# Mutations at the interface between a nanobody and GrpE

A binder for this site on the nucleotide exchange factor GrpE, from Spirochaetota, has to suit two kinds of surface at once. A helical stretch sets small alanines among polar side chains, while the neighbouring strands carry branched hydrophobic residues beside acidic and basic ones. The chemical problem is to cover the nonpolar parts without leaving polar groups stripped of water and unpaired.

Target sequence: MEKNMGDTGDKVETGEDVMKLVRNNEIKLTNILTKMVFLESSLDEILDKEEQENEKSFLSLIPIFDNLDAACNSALESENPELGKGLEIVKSKLLQYYSPQGLTPSAELGMKFDPRFHEAVGTAANSTEPGLISDVIVQGWLLAGKVLRFAKVIITT

Starting nanobody: EVQLVESGGGLVQPGGSLRLSCAASGVSLSNGYVGWFRQAPGKGREFVATHYIPGGFGRTNYADSVKGRFTISRDNAGNSVYLQMNSLRAEDTAVYYCLFFYYDDDDPAKEYEYWGQGTQVTVSS

Predicted starting complex, target first:
């Protein structure tokens, strides 16, 4: 160890020695700051990638819900509608599992049409208020308020 | 180029029947949503019937105004969809449009939507 506090020879420093030490520390600080900026940028990229993977995972659930909804409706229209009622319970439990994670359906019968979440593909005559969802042809989905897929709906006129 | 071509429209008396056809080219109707919509002068495009087969489960919806009188069907081998219209009424007079849409296999949020040119159905005594 060449540097020792308390050694008389080591305490005698010139202005050049101090300036060299300050310059070396400035170089080290600059290098550290550069690494910190790089790490911050890398962390931001990792967090964005994690969010995208999470969305991709929830997007993969949409076809499963579509298939389950179709199976429910088919069973309800069959000679054994009790099977359809059982499948509705399964669908409801899946929604209860994913709802706290931010996955929610965007369309419901009787809901006001909202072009932020719904696409109107046609109309139906109705004796009630116009502009309400009278049928959900394809369910829409939100993840924490963000639209994953628009609902395709029929609206009253 | 994707095309949906409707045919089978015409003039018919009340109580009569017509069968509409929608032939698709440039796209397969398998595993997609097909439907019939109609538009009378001065009105919006009214829902008539839809049929789709997600996961192999057929699902058919009819507007209340046509339920029991109209039947939608699909011929995947012939790449066509049909609307059998029985017990026609004056209020069924409209231009009838075929709709087809489906979602991308790899991106369930990406959709492709196509409409036909329309075929006129007139119910008049």
């Amino acid at each position: 160890m060449e540097k020792n506090m308390g050694d008389t020879g080591d305490k005698v420093e010139t202005g050049e020695d101090v300036m060299k030490l300050v310059r070396n520390n400035e170089i080290k600080l600059t290098n550290i700051l550069t690494k910190m900026v790089f790490l911050e940028s890398s962390l931001d990229e990792i967090l964005d990638k994690e969010e995208q993977e999470n969305e991709k995972s929830f997007l993969s659930l949409i076809p499963i819900f579509d298939n389950l909804d179709a199976a429910c409706n088919s069973a309800l229209e069959s000679e054994n509608p009790e099977l359809g009622k059982g499948l509705e319970i399964v669908k409801s439990k899946l929604l209860q599992y994913y709802s706290p994670q931010g996955l929610t359906p965007s369309a419901e019968l009787g809901m006001k049409f909202d072009p932020r979440f719904h696409e109107a593909v046609g109309t139906a005559a109705n004796s009630t208020e116009p502009g309400l969802i009278s049928d959900v042809i394809v369910q829409g989905w939100l993840l924490a308020g963000k639209v994953l897929r628009f609902a395709k709906v029929i609206i009253t006129t | 180029e994707v095309q949906l071509v409707e045919s089978g429209g015409g003039l018919v008396q009340p109580g009569g029947s017509l069968r509409l056809s929608c032939a698709a080219s440039g796209v397969s109707l398998s595993n997609g949503y097909v439907g019939w919509f109609r538009q009378a002068p001065g009105k919006g495009r009214e829902f008539v019937a839809t049929h789709y087969i997600p996961g192999g489960f057929g699902r058919t919806n009819y507007a209340d105004s046509v339920k029991g009188r109209f039947t939608i069907s699909r011929d995947n081998a012939g790449n066509s969809v049909y609307l059998q219209m029985n017990s026609l009424r004056a209020e069924d007079t409209a231009v009838y449009y075929c709709l087809f849409f489906y979602y991308d296999d790899d991106d369930p949020a990406k959709e492709y939507e196509y409409w036909g040119q329309g075929t006129q159905v007139t119910v008049s005594s």

All structures and binding outcomes described here came from computation, and none was measured. Residues are numbered sequentially along each chain, not by an antibody scheme. Each step was made from, and compared with, the best design so far.

## Step 1: F101I

Phe101, in the binder's CDR3, lay against the target's Val138 and Lys152 and was changed to isoleucine. Predicted affinity was essentially unchanged, and the starting design was kept. Ile101 reached the same residues, suggesting that an aromatic ring was not essential here.

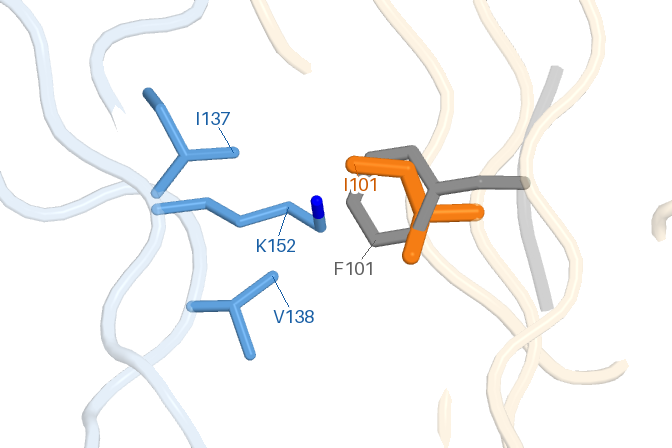
F101I near target Ile137, Val138 and Lys152, with the old side chain gray, the new one orange and target residues blue. Throughout, dashed lines are the polar contacts of just the one model drawn; the text goes by what most predictions agree on, which may be fewer bonds.

## Step 2: Y33G/F101V

The binder's Tyr33, a CDR1 residue touching target Val138, became glycine, while Phe101, beside target Val138 and Lys152, became valine. The pair was strongly disfavored by the calculation and was discarded. The variant could not be placed reliably on the target. Both mutations removed bulk next to Val138, but this step could not apportion the loss.

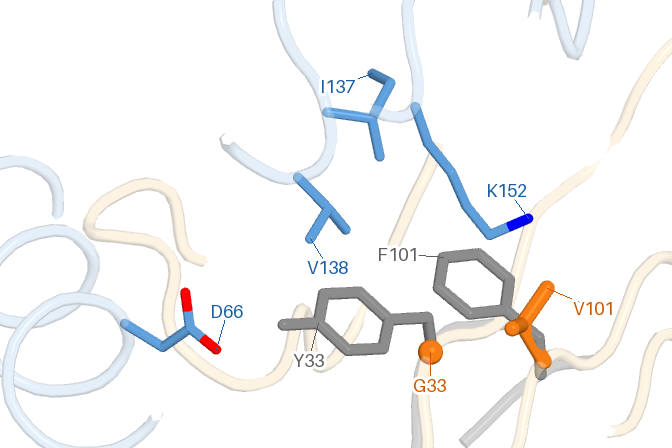
Y33G/F101V laid onto the earlier design's pose, with target Asp66, Ile137, Val138 and Lys152.

## Step 3: F101V

Valine alone now replaced the binder's Phe101 at its contact with target Val138 and Lys152. Predicted affinity fell sharply, so phenylalanine stayed. Again no dependable binding geometry emerged, showing that F101V sufficed for a large loss. Valine is only one carbon smaller than isoleucine, but it may have been too short to fill the space.

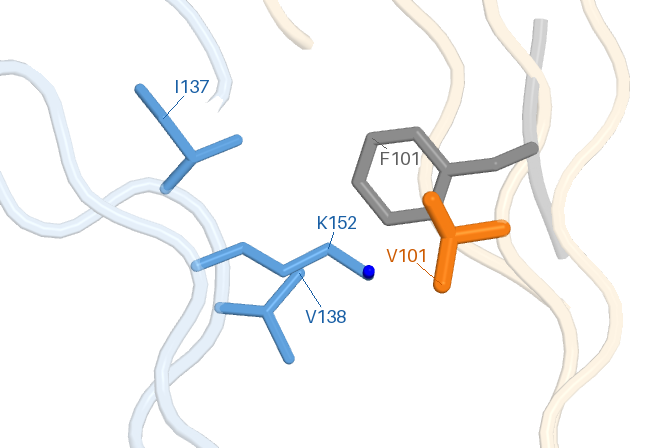
F101V beside target Ile137, Val138 and Lys152.

## Step 4: R59N

In the binder's CDR2, Arg59 rested against Asn73 of the target helix and was mutated to asparagine. This was predicted to strengthen binding, and the variant became the best design so far.

Asn59 touched target Ala70 and Asn73 and formed a hydrogen bond to the latter. Nearby, binder Tyr52 gained a hydrogen bond to target Asn67, while binder Pro54 drew away from Asn67 and Ala70. A short amide, able to donate and accept hydrogen bonds, probably suited this uncharged patch better than a long, flexible cation.

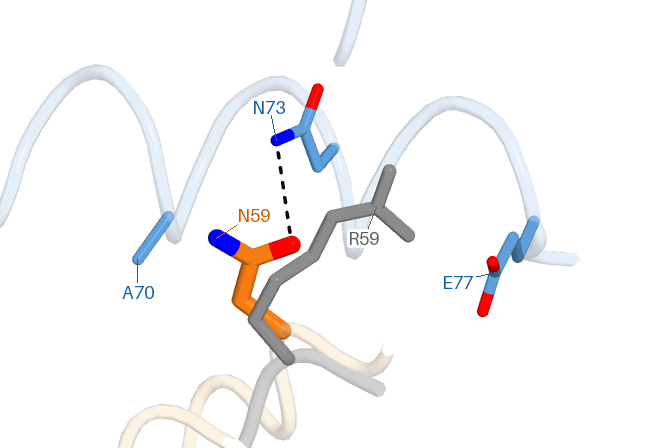
R59N with target Ala70, Asn73 and Glu77.

## Step 5: F101W

Tryptophan was substituted for binder Phe101, the partner of target Val138 and Lys152. The predicted effect was strongly negative, and the mutation was dropped.

Trp101 kept those partners and also reached target Ile137. Binder Arg45 gained a hydrogen bond to the backbone of target Val121, and binder Tyr52 met target Asp66. These added contacts do not explain the loss. Taken with isoleucine and valine, the result suggests a narrow size range that the indole ring exceeded.

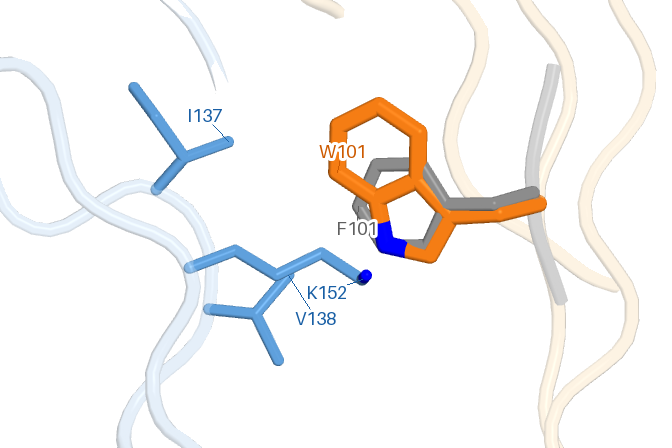
F101W next to target Ile137, Val138 and Lys152.

## Step 6: Y33I

The binder's Tyr33, which leaned on target Val138, was exchanged for isoleucine. Predicted affinity decreased, and tyrosine was retained. Ile33 touched both Ile137 and Val138 of the target, so no lost contact accounted for the result. A flat ring may have covered this surface better than a branched chain.

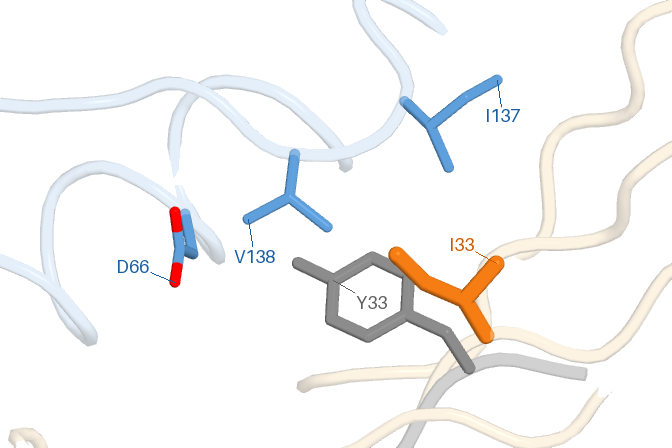
Y33I with target Asp66, Ile137 and Val138.

## Step 7: T50I/E113Q

Binder Thr50, in contact with target Ile137, became isoleucine. Binder Glu113, which formed a salt bridge with target Lys152 but also sat near the acidic target Glu119, became glutamine. Together the mutations were predicted to stabilize the complex, and both were carried forward.

Ile50 remained against Ile137, and Gln113 formed a hydrogen bond to Lys152. In CDR2, Tyr52 moved its hydrogen bond from target Asn67 to Asn73 and lost contact with Ala70. The backbone of binder Gly55 bonded to Asn67, and binder Phe57 reached target Ser74. Isoleucine plausibly offered a better hydrophobic match, and glutamine may have relieved charge repulsion, but neither was tested alone.

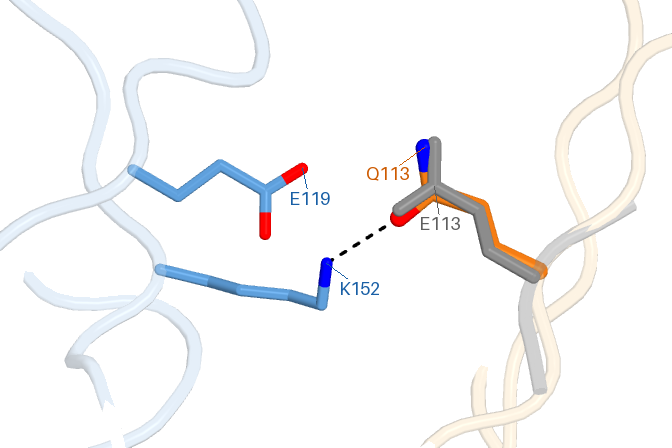
E113Q with target Glu119 and Lys152.

## Step 8: Q113D

The binder's new Gln113, hydrogen-bonded to target Lys152, was changed to aspartate. This was predicted to weaken binding and was not kept. Asp113 lost the bond and returned a negative charge to the vicinity of target Glu119. Hydrogen bonds also disappeared between binder Tyr52 and target Asn73, and between binder Asn59 and the backbone of target Ser74. Either the local or the distant changes could have contributed.

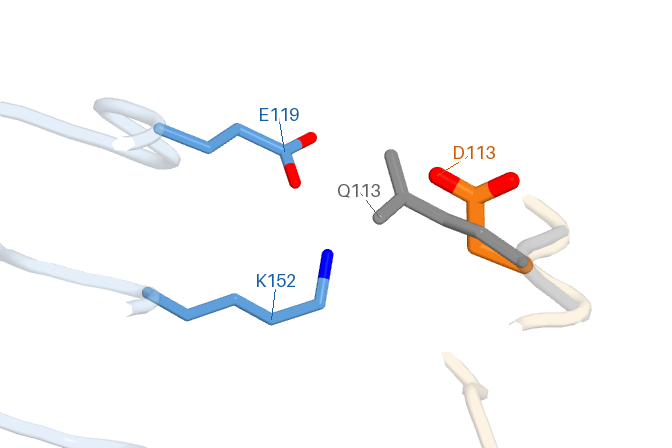
Q113D beside target Glu119 and Lys152.

## Step 9: P54V

Pro54 in CDR2 only grazed the target's Asp66, Asn67 and Ala70, and it was replaced by valine. The calculation favored this variant, which became the best design so far. Val54 settled against those residues, and binder Asn59 gained close contact with target Asn73 and Ser74, although binder Asn61 lost a hydrogen bond to target Asp135. Removing proline's ring constraint may have let the loop follow the helix more closely.

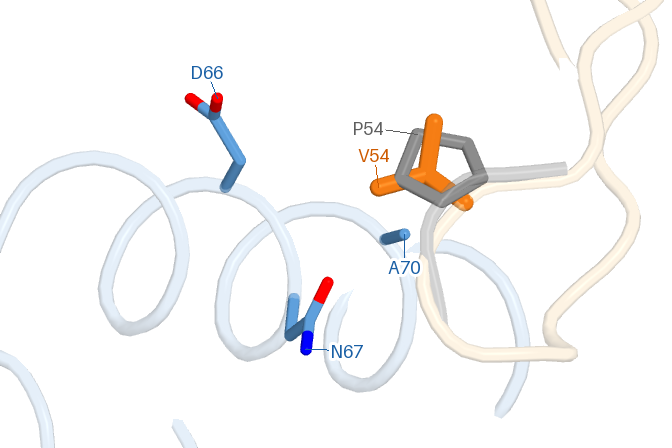
P54V with target Asp66, Asn67 and Ala70.

## Step 10: V54P/Y103R

Binder Val54, lying against target Asp66, Asn67 and Ala70, reverted to proline, and binder Tyr103, against target Val138 and Arg149, became arginine. The pair was predicted to destabilize the complex greatly and was rejected. No trustworthy pose was obtained. The reversion undid an earlier gain, and Arg103 may have been repelled by Arg149, although its own effect was not isolated.

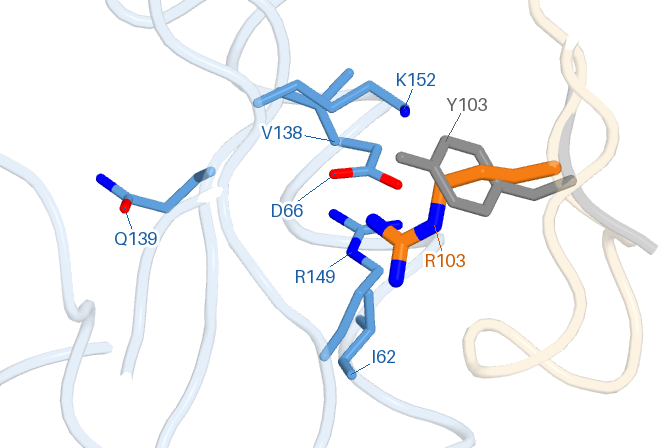
Y103R laid onto the earlier design's pose, with target residues including Val138, Arg149 and Lys152.

## Step 11: F57Y

Phe57 in CDR2 covered target Ala70, Ala71 and Ser74, and was mutated to tyrosine. The predicted effect was neutral, so phenylalanine remained. Tyr57 covered the same residues, which suggests that the ring supplied the contact and the hydroxyl added little.

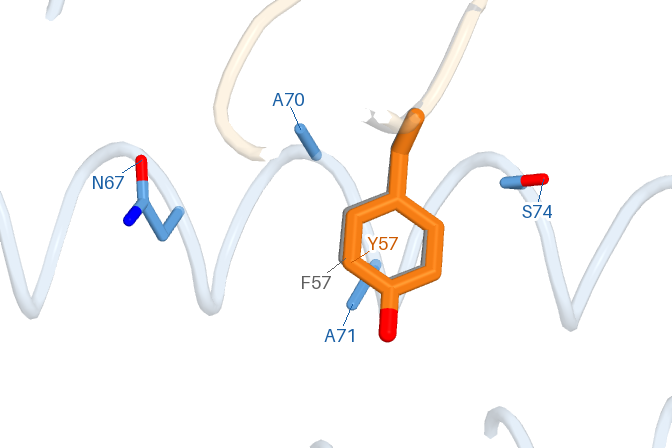
F57Y with target Asn67, Ala70, Ala71 and Ser74.

## Step 12: S30R

Ser30 in CDR1, which had no persistent contact with the target, became arginine. Predicted affinity hardly moved, and the mutation was not adopted. Arg30 likewise found no lasting partner. Binder Tyr52 lost its hydrogen bond to target Asn73, and binder Asn59 its close contact with that residue, without evident cost.

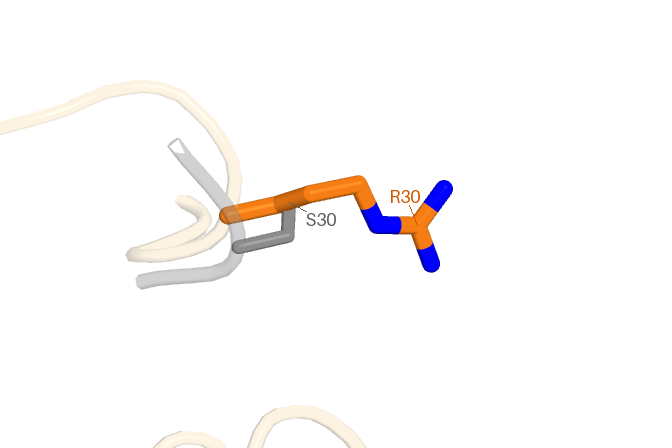
S30R, with no target residue near enough to be drawn.

## Step 13: Y52F/F101W

Binder Tyr52, which touched target Ala70 and hydrogen-bonded to Asn73, became phenylalanine, while binder Phe101, against target Val138 and Lys152, became tryptophan. The calculation heavily disfavored the combination, and it was set aside.

Lacking the hydroxyl, Phe52 lost the hydrogen bond and only brushed Ala70. Trp101 again added target Ile137, and binder Pro108 met target Leu59, but binder Asn59 loosened from target Asn73 and Ser74. Because F101W alone had already caused a large predicted loss, the cost of Y52F remained unknown.

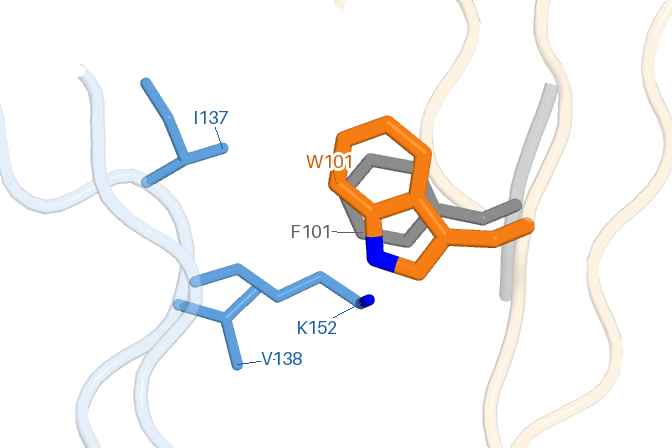
F101W with target Ile137, Val138 and Lys152.

## Step 14: Q113D

Aspartate again replaced binder Gln113, the hydrogen-bond partner of target Lys152, this time in the design carrying Val54. Predicted binding was about the same, and glutamine was kept. Asp113 again lost the bond and lay near target Glu119, but the CDR2 hydrogen bonds survived. The penalty in step 8 may therefore have depended on the rest of the interface more than on the local charge.

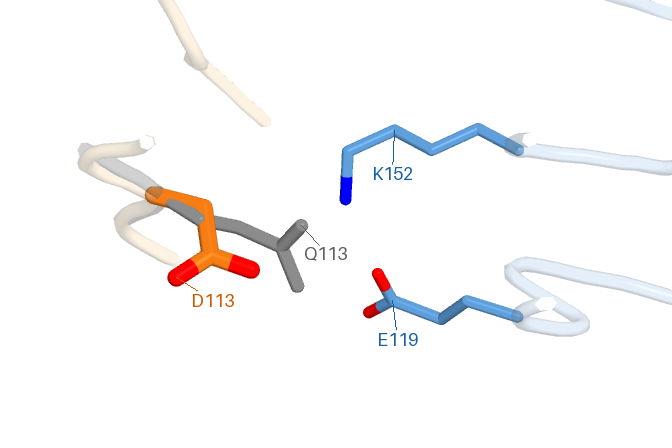
Q113D near target Glu119 and Lys152.

## Step 15: G55R

Gly55 in CDR2, whose backbone hydrogen-bonded to target Asn67, was changed to arginine. The predicted effect was negative, and glycine stayed. Arg55 touched Asn67 but lacked the backbone bond, while binder Val54 lost target Asp66 and binder Asn59 lost close contact with target Ser74. Glycine probably allowed a loop conformation that was harder to adopt with a side chain.

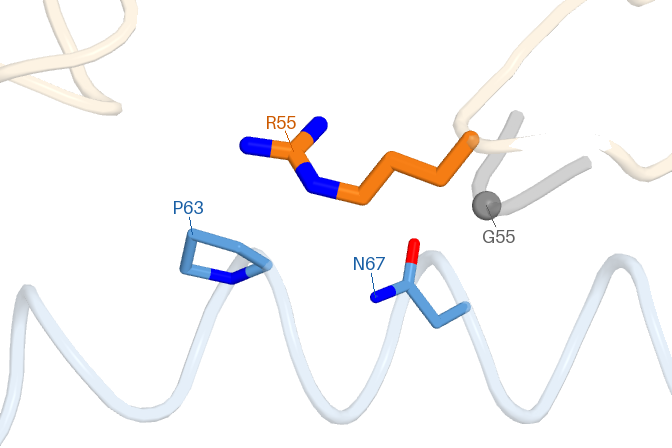
G55R with target Pro63 and Asn67.

## Step 16: E111M

Glu111 in CDR3, salt-bridged to target Lys152 and close to target Glu119, became methionine. The calculation showed no clear preference, and glutamate was retained. Met111 lay along Lys152, so nonpolar contact and reduced repulsion may have offset the lost salt bridge.

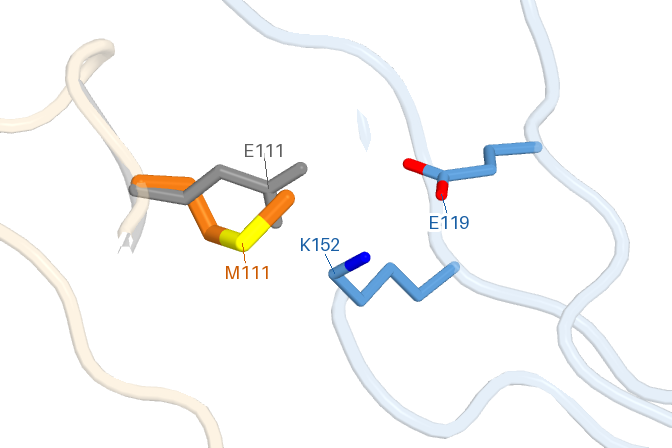
E111M with target Glu119 and Lys152.

## Step 17: G58Y

Gly58 in CDR2 made only glancing contact with target Ser74 and was mutated to tyrosine. Predicted affinity stayed level, and the mutation was not carried forward. Tyr58 engaged Ser74 no more closely, and binder Asn59 eased away from target Asn73. The added ring apparently found no target surface to cover.

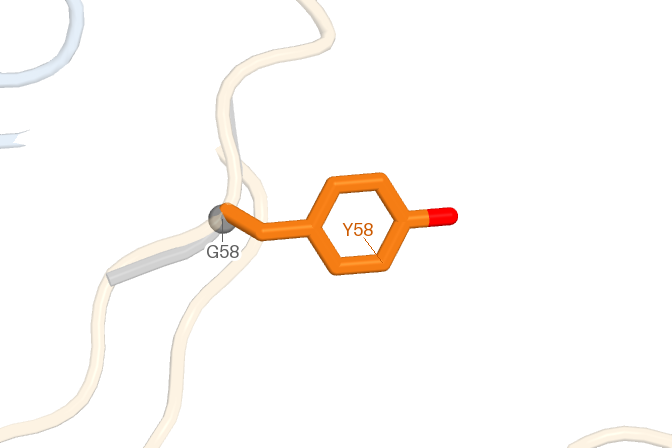
G58Y, with no target residue close enough to be shown.

## The design carrying T50I/P54V/R59N/E113Q

The best design overall was the one reached in step 9. The calculation strongly favored it over the starting nanobody, and its interface was predicted with confidence.

Final sequence: EVQLVESGGGLVQPGGSLRLSCAASGVSLSNGYVGWFRQAPGKGREFVAIHYIVGGFGNTNYADSVKGRFTISRDNAGNSVYLQMNSLRAEDTAVYYCLFFYYDDDDPAKEYQYWGQGTQVTVSS

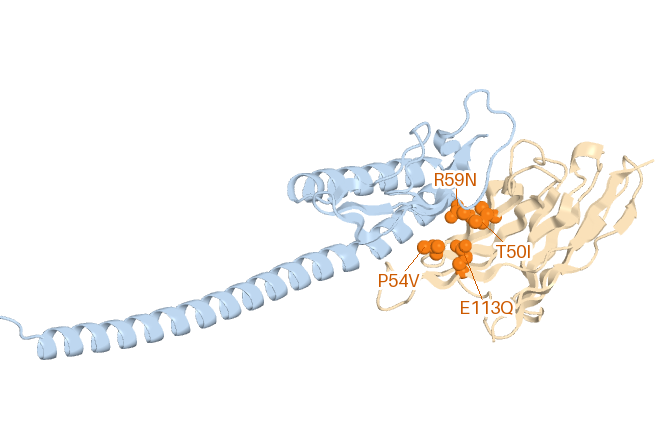
The whole final complex, with the target pale blue, the binder pale orange and side chains that differ from the start as orange spheres.

## What the predictions favor at this site

Along the target helix, the predictions favored a closely fitting CDR2, with valine at binder position 54 and asparagine at 59, the latter ultimately hydrogen-bonded to the backbone of target Ala70 and Ser74. Glycine at 55 preserved a backbone bond to target Asn67, and either phenylalanine or tyrosine served at 57. Binder Tyr52 also met the helix, although its contribution was not isolated.

On the strands, the predictions favored hydrophobic side chains of suitable size and shape around target Ile137 and Val138: phenylalanine or isoleucine at binder position 101, and tyrosine over isoleucine at 33. Binder Tyr103 also covered this patch. Ile50 and Gln113 were favored as a pair, and position 111 accepted glutamate or methionine beside target Lys152. The framework residues Phe37, Arg45 and Phe47 held target Val121 to Thr123 and Ile154, and binder Pro108 met target Ile62 and Pro63, but none of these was varied.

The predictions argue against valine or tryptophan at 101, arginine at 55 or 59 and, less certainly, arginine at 103. Larger residues at 30 and 58 brought no predicted gain. Overall, they favor side chains that fit the available space and preserve the loop's shape over those that merely touch more of the target.